Shaping an antibody Fv against ribosomal protein S17

The site on 30S ribosomal protein S17 from the Patescibacteria group poses a mixed chemical problem. Its strands interleave small hydrophobic side chains and threonines with charged residues, and beside them runs a polar C-terminal tail. A binder has to cover the nonpolar surface while accommodating the charges and exposed backbone around it.

Nothing here was assayed: all structures and effects on binding are model predictions.

Target: MKKLTGTVVTNQMTNAVVVAVRKVWRHPLYKKVVERTSRIKAHTDEKLTVGDVVTLVPTRPLSKQIHFKVGEVVTDTKTKT

Starting Fv: VH: EVKLEESGGGLVQPGGSMKLSCAASGFTFSDRSMDWVRQSPEKGLEWVAEILKKADGGATNYAESVKGRFTISRDDSRSVVYLQMNNLKPEDTGIYYCTGLNMKYWGQGTTLTVSS VL: DIVLTQSPASLAVSLGQRATISCRASESLLVINRNLLNWFQQKAGQPPKFLIYAASKRFSGVPARFSGSGSGTDFSLIIHPVEEDDTAVYFCQQILLQPQTFGGGTKLEIK

The predicted pose of the binder on its target:
Amino acid sequence: MKKLTGTVVTNQMTNAVVVAVRKVWRHPLYKKVVERTSRIKAHTDEKLTVGDVVTLVPTRPLSKQIHFKVGEVVTDTKTKT
Amino acid sequence: EVKLEESGGGLVQPGGSMKLSCAASGFTFSDRSMDWVRQSPEKGLEWVAEILKKADGGATNYAESVKGRFTISRDDSRSVVYLQMNNLKPEDTGIYYCTGLNMKYWGQGTTLTVSS
Amino acid sequence: DIVLTQSPASLAVSLGQRATISCRASESLLVINRNLLNWFQQKAGQPPKFLIYAASKRFSGVPARFSGSGSGTDFSLIIHPVEEDDTAVYFCQQILLQPQTFGGGTKLEIK
């Protein structure tokens, strides 16, 4: 499964964020590839800030609307262990 | 200090195999994905492969040009990532870099030459 | 795949002057208000070194004379004032879609 990368757009939910990602699909009418931005709810155990760049990983459904979790925070420049 | 150190490059004939290793230190290796990126004069910098952390299922992804020939793997107890390269072609020639923390840190690279 | 086109291929700049390196993407790299574009510096015989992320933010330890600008498809790396230590090849990188791709590089020389 390809890694999804996106930007956190909301962080006000408990243990979840909404992440905007670029998605690609073939338009059924025009038969060409189309790109658009979609919003995905993702589980997180970390406190994230709006504007953080994150990766998303598929997971077992945690709710009807949460099928992804946050993998890594790409904009994190810290090297803490 | 984050350190990445590749090894295992060399000269190999087309159709041959080679395994690269990358020893990592200075960060929690098991909490991070790792990537291989190569560099050649003809194609510049090219992403080759990634392996996700164990908590994310350890999934692997490959550039189309190497899919089916290259295998990335990791040993979290030793903090090492590997790249097994089979059925090598002259176009695989280049410097291979191990990268971590979303490509913020790179090793010095190890050179692979695929030539008759 | 997203193609990144850098220009110029090389430039020579006098000490203390401004260097501007362009990177153009085949697709917008903007997601909401964040541009998913990085810049790297590669000195001869060394690996690439991470400089700028999110188009304009400096990585830890990067001198303030390095700055990034632009949005969407058009981006610039600006080095001002240029110092001798800045002799290198500079690469842009997009991280929006896998495979992550790099620009072809711009060689900066000091006159």

Numbering is sequential along each chain. Binder residues are marked VH or VL, and unmarked residues belong to the target.

Variant 1. VL V31A was likely very detrimental to binding, relative to the starting design. In CDR-L1, VL Val31 had packed against Ala20 on a target strand, and with alanine there was no reliable docked structure. The lost methyl groups were presumably needed to reach this nonpolar surface.

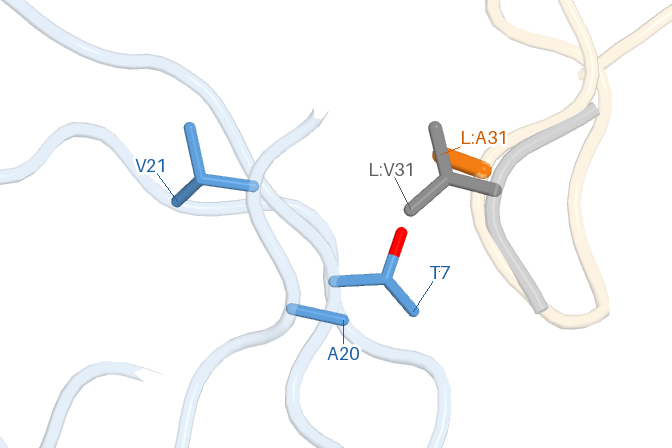
VL V31A near target Thr7, Ala20 and Val21, with the old side chain gray, the new one orange and target residues blue. Throughout, dashed lines are the polar contacts of just the one model drawn; the discussion ignores those that don't recur across predictions.

Variant 2. Adding VL L96Q was expected to make binding much weaker. VL Leu96, in CDR-L3, had rested against Arg22, whose long aliphatic stem can make a good partner for leucine. A polar amide may have suited it poorly, though the complex was too uncertain to inspect.

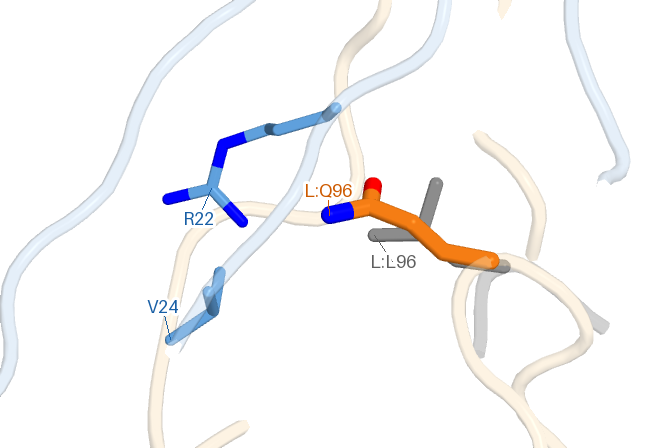
VL L96Q beside target Arg22 and Val24.

Variant 3. VL L96W was predicted to be a large regression from the starting design. Again the leucine contact with Arg22 gave way to an unresolved binding mode. Tryptophan often stacks well on arginine, so this result and the glutamine together suggested a need for leucine's shape as well as its hydrophobicity.

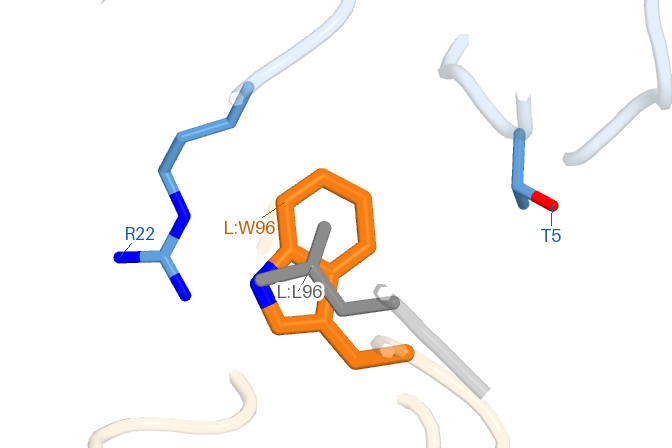
VL L96W with target Thr5 and Arg22.

Variant 4. VH F27Q was likely to harm binding severely. VH Phe27, in CDR-H1, had only grazed Thr81, yet the variant could not be placed convincingly on the target. So marginal a contact does not explain the loss; phenylalanine here commonly supports the loop's own fold, which glutamine may have disturbed.

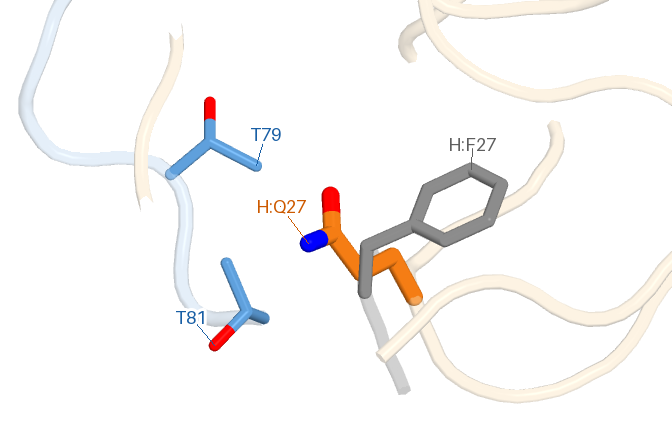
VH F27Q near target Thr79 and Thr81.

Variant 5. With VL Q98E, binding was expected to tighten. The CDR-L3 glutamine had just brushed Lys2 and Lys3, whereas glutamate packed against Lys3 and formed a salt bridge. Lys3 already paired with VH Glu50, and apparently welcomed more negative charge. This became the best design so far.

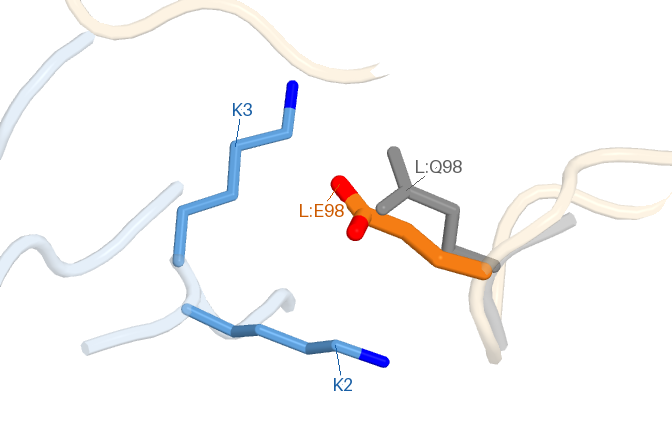
VL Q98E alongside target Lys2 and Lys3.

Variant 6. VL V31I gave a predicted improvement on the best design so far. Valine had packed on Ala20 alone; isoleucine kept that contact and also reached Val21, Arg22 and Thr37. Its extra carbon seemed to fill space that valine left open, and the change was carried forward.

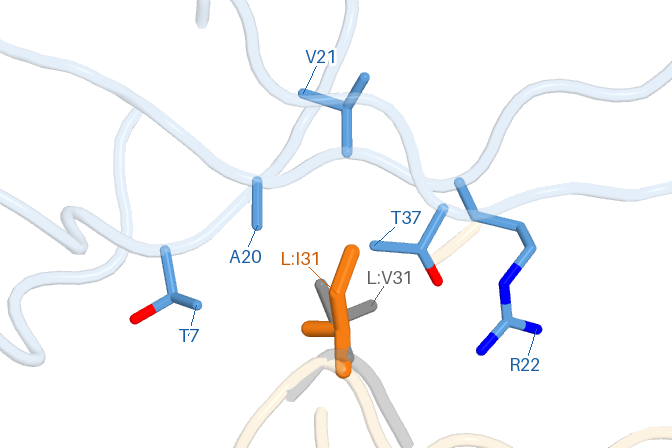
VL V31I among target Thr7, Ala20, Val21, Arg22 and Thr37.

Variant 7. VH G58Y/VL I32A was likely beneficial for binding, and both changes were kept. Neither glycine nor tyrosine at VH 58, in CDR-H2, held a persistent target contact. VL Ile32 had packed on Thr7, Val9 and Ala20, while alanine retained only Thr7. Meanwhile VL Ile31 gained a backbone hydrogen bond to Thr7, and VH Lys53 packed on Glu72. A smaller side chain may have let CDR-L1 settle closer, but neither change was tried alone.

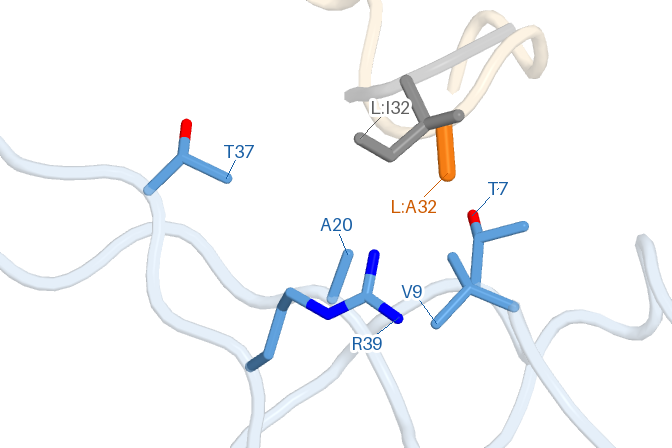
VL I32A with target Thr7, Val9, Ala20, Thr37 and Arg39.

Variant 8. Adding VL N33G was expected to leave binding about the same. Neither asparagine nor glycine engaged the target consistently, so this CDR-L1 side chain appeared dispensable. The change was not adopted.

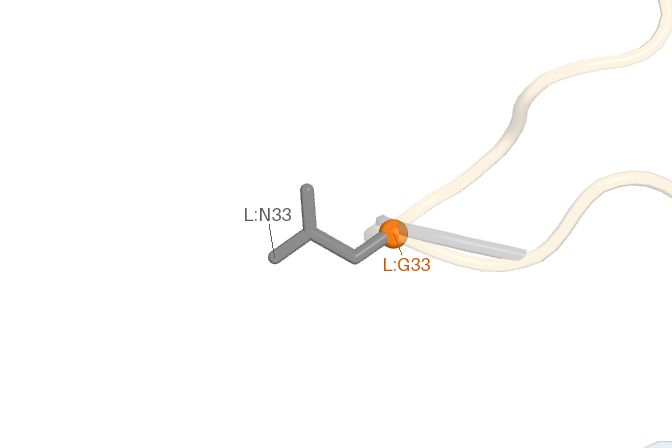
VL N33G, with no target residue near enough to draw.

Variant 9. VL I31N/I95D was a predicted regression from the best design so far. VL Asn31 made new hydrogen bonds to Thr7 and the Ala20 backbone, but gave up isoleucine's packing on Ala20, Val21, Arg22 and Thr37. VL 95, in CDR-L3, met the target only lightly as either residue. VL Leu97 also lost Arg22, while VL Glu27 was no longer close to the like charge of Glu35. Lost packing was a plausible cause, though the aspartate may have contributed.

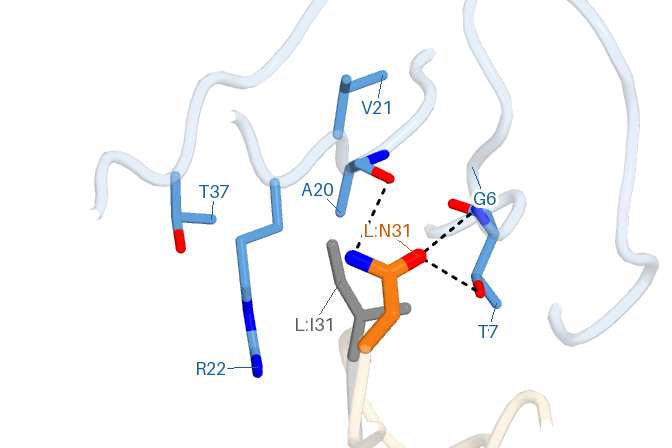
VL I31N with target Thr7, Ala20, Val21, Arg22 and Thr37.

Variant 10. VL S28K was likely neutral for binding and was not retained. This CDR-L1 position hydrogen-bonded to Arg22 through its backbone, which lysine did just as serine had.

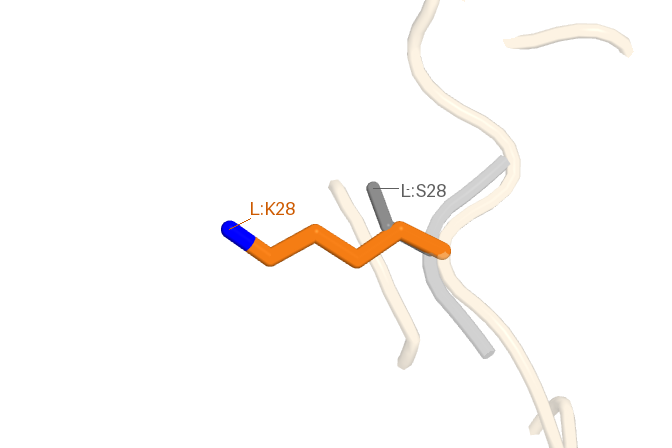
VL S28K, with no target residue within drawing range.

Variant 11. Adding VH E50D/VL I31W was expected to weaken binding greatly. VH Glu50, in CDR-H2, had packed and ion-paired with Lys3, and VL Ile31 had fitted against the strands; the variant yielded no trustworthy complex. Aspartate may have been too short, tryptophan too bulky, or both.

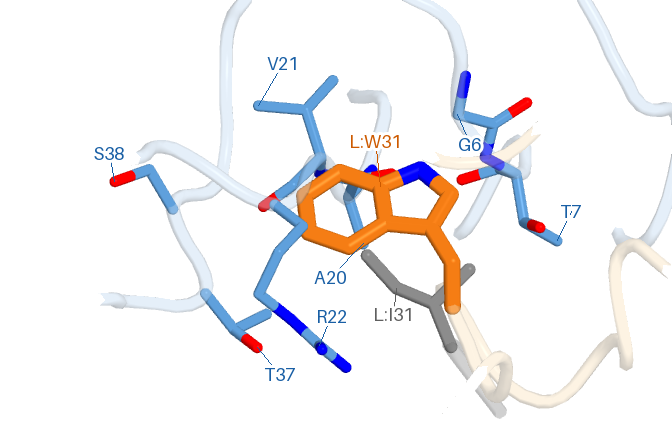
VL I31W laid onto the earlier design's pose, near target Thr7, Ala20, Val21, Arg22 and Thr37.

Variant 12. VH D31H brought no predicted change from the best design so far, which stood. The CDR-H1 aspartate had packed on Thr81, and histidine only skimmed it. This contact at the very end of the tail probably contributed little.

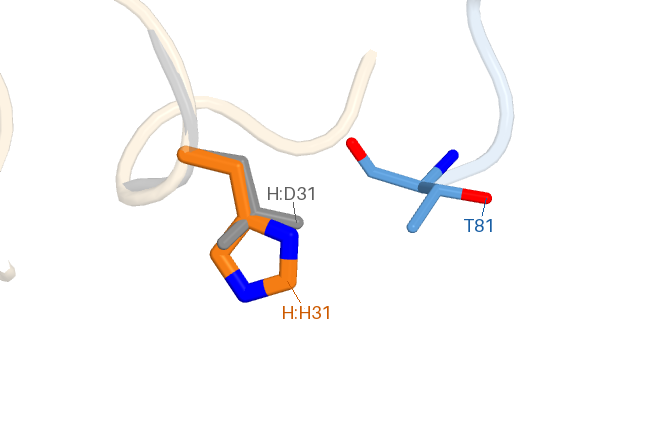
VH D31H beside target Thr81.

Variant 13. VL I31S was likely detrimental to binding. Serine preserved the backbone hydrogen bond to Thr7 and added one from its hydroxyl, but lost the packing on Ala20, Val21, Arg22 and Thr37. Elsewhere, VL Arg34 picked up Val53 and VH Lys104 lost Thr77. As a lone change, it gave clearer evidence that hydrogen bonding here did not make up for nonpolar contact.

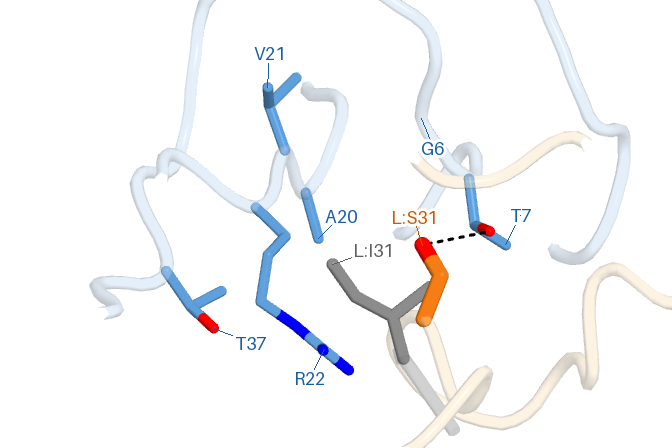
VL I31S among target Thr7, Ala20, Val21, Arg22 and Thr37.

Variant 14. With VH R32Y/VL E98D, binding was expected to be about the same. In CDR-H1, VH Arg32 had formed a salt bridge with Glu72; tyrosine instead packed on Lys80 and hydrogen-bonded to its backbone. VH Thr28 and VH Asp31 also reached Lys80, and VH Asn102 gained a hydrogen bond to Glu72. VL Asp98 maintained the salt bridge to Lys3. Gains and losses may have balanced, and neither change was kept.

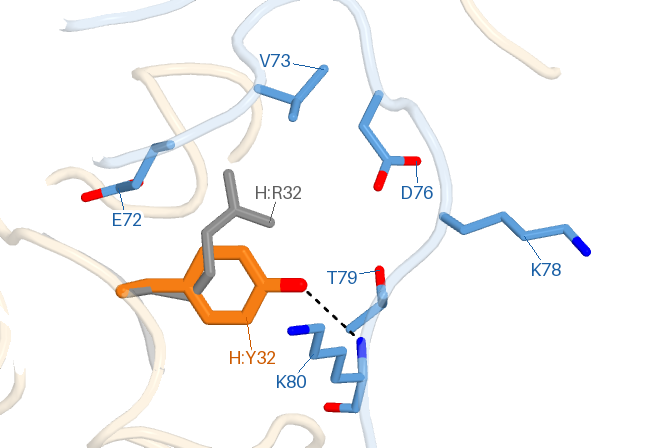
VH R32Y with target Glu72 and tail residues including Thr79 and Lys80.

Variant 15. VH D56G/VL I31A was predicted to fall far below the best design so far. The changes removed the CDR-H2 aspartate that had packed on Val57 and paired with Lys69, along with most of the VL Ile31 side chain. No credible pose remained. Alanine at VL 31 had already fared badly alone, so the cost of losing VH Asp56 could not be judged.

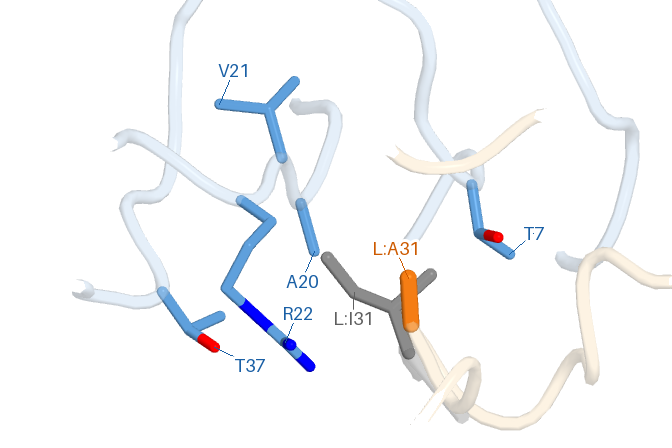
VL I31A laid onto the earlier design's pose, near target Thr7, Ala20, Val21, Arg22 and Thr37.

Variant 16. VL S28W was likely neutral for binding and was not adopted. Tryptophan, like serine and lysine, hydrogen-bonded to Arg22 through its backbone, so side-chain identity seemed to matter little.

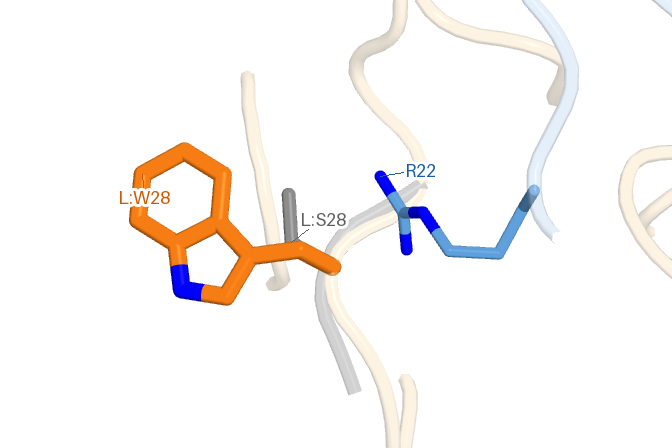
VL S28W near target Arg22.

The best design overall was variant 7, carrying VH G58Y and VL V31I/I32A/Q98E. It had a confidently modelled interface and was predicted to bind far better than the start.

Final Fv: VH: EVKLEESGGGLVQPGGSMKLSCAASGFTFSDRSMDWVRQSPEKGLEWVAEILKKADGYATNYAESVKGRFTISRDDSRSVVYLQMNNLKPEDTGIYYCTGLNMKYWGQGTTLTVSS VL: DIVLTQSPASLAVSLGQRATISCRASESLLIANRNLLNWFQQKAGQPPKFLIYAASKRFSGVPARFSGSGSGTDFSLIIHPVEEDDTAVYFCQQILLEPQTFGGGTKLEIK

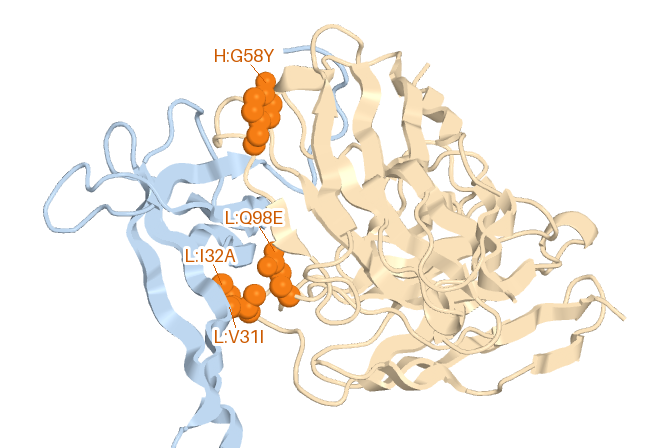
The whole final complex, with the target pale blue, the binder pale orange and side chains that differ from the start as orange spheres.

For this target, the predictions favor a branched aliphatic residue at VL 31, with isoleucine the best tried against Ala20, Val21, Arg22 and Thr37. They favor leucine at VL 96 against Arg22, an acid at VL 98 facing Lys3, and phenylalanine at VH 27. They also favor VH Tyr58 with VL Ala32, though only as a pair. VH Glu50 and VH Asp56, which meet Lys3 and Lys69, are prudent to keep, although neither was tested alone. VL 28, VL 33 and VH 31 tolerated the changes tried. The things to avoid are small or polar residues at VL 31, probably very bulky ones there too, glutamine or tryptophan at VL 96, and glutamine at VH 27.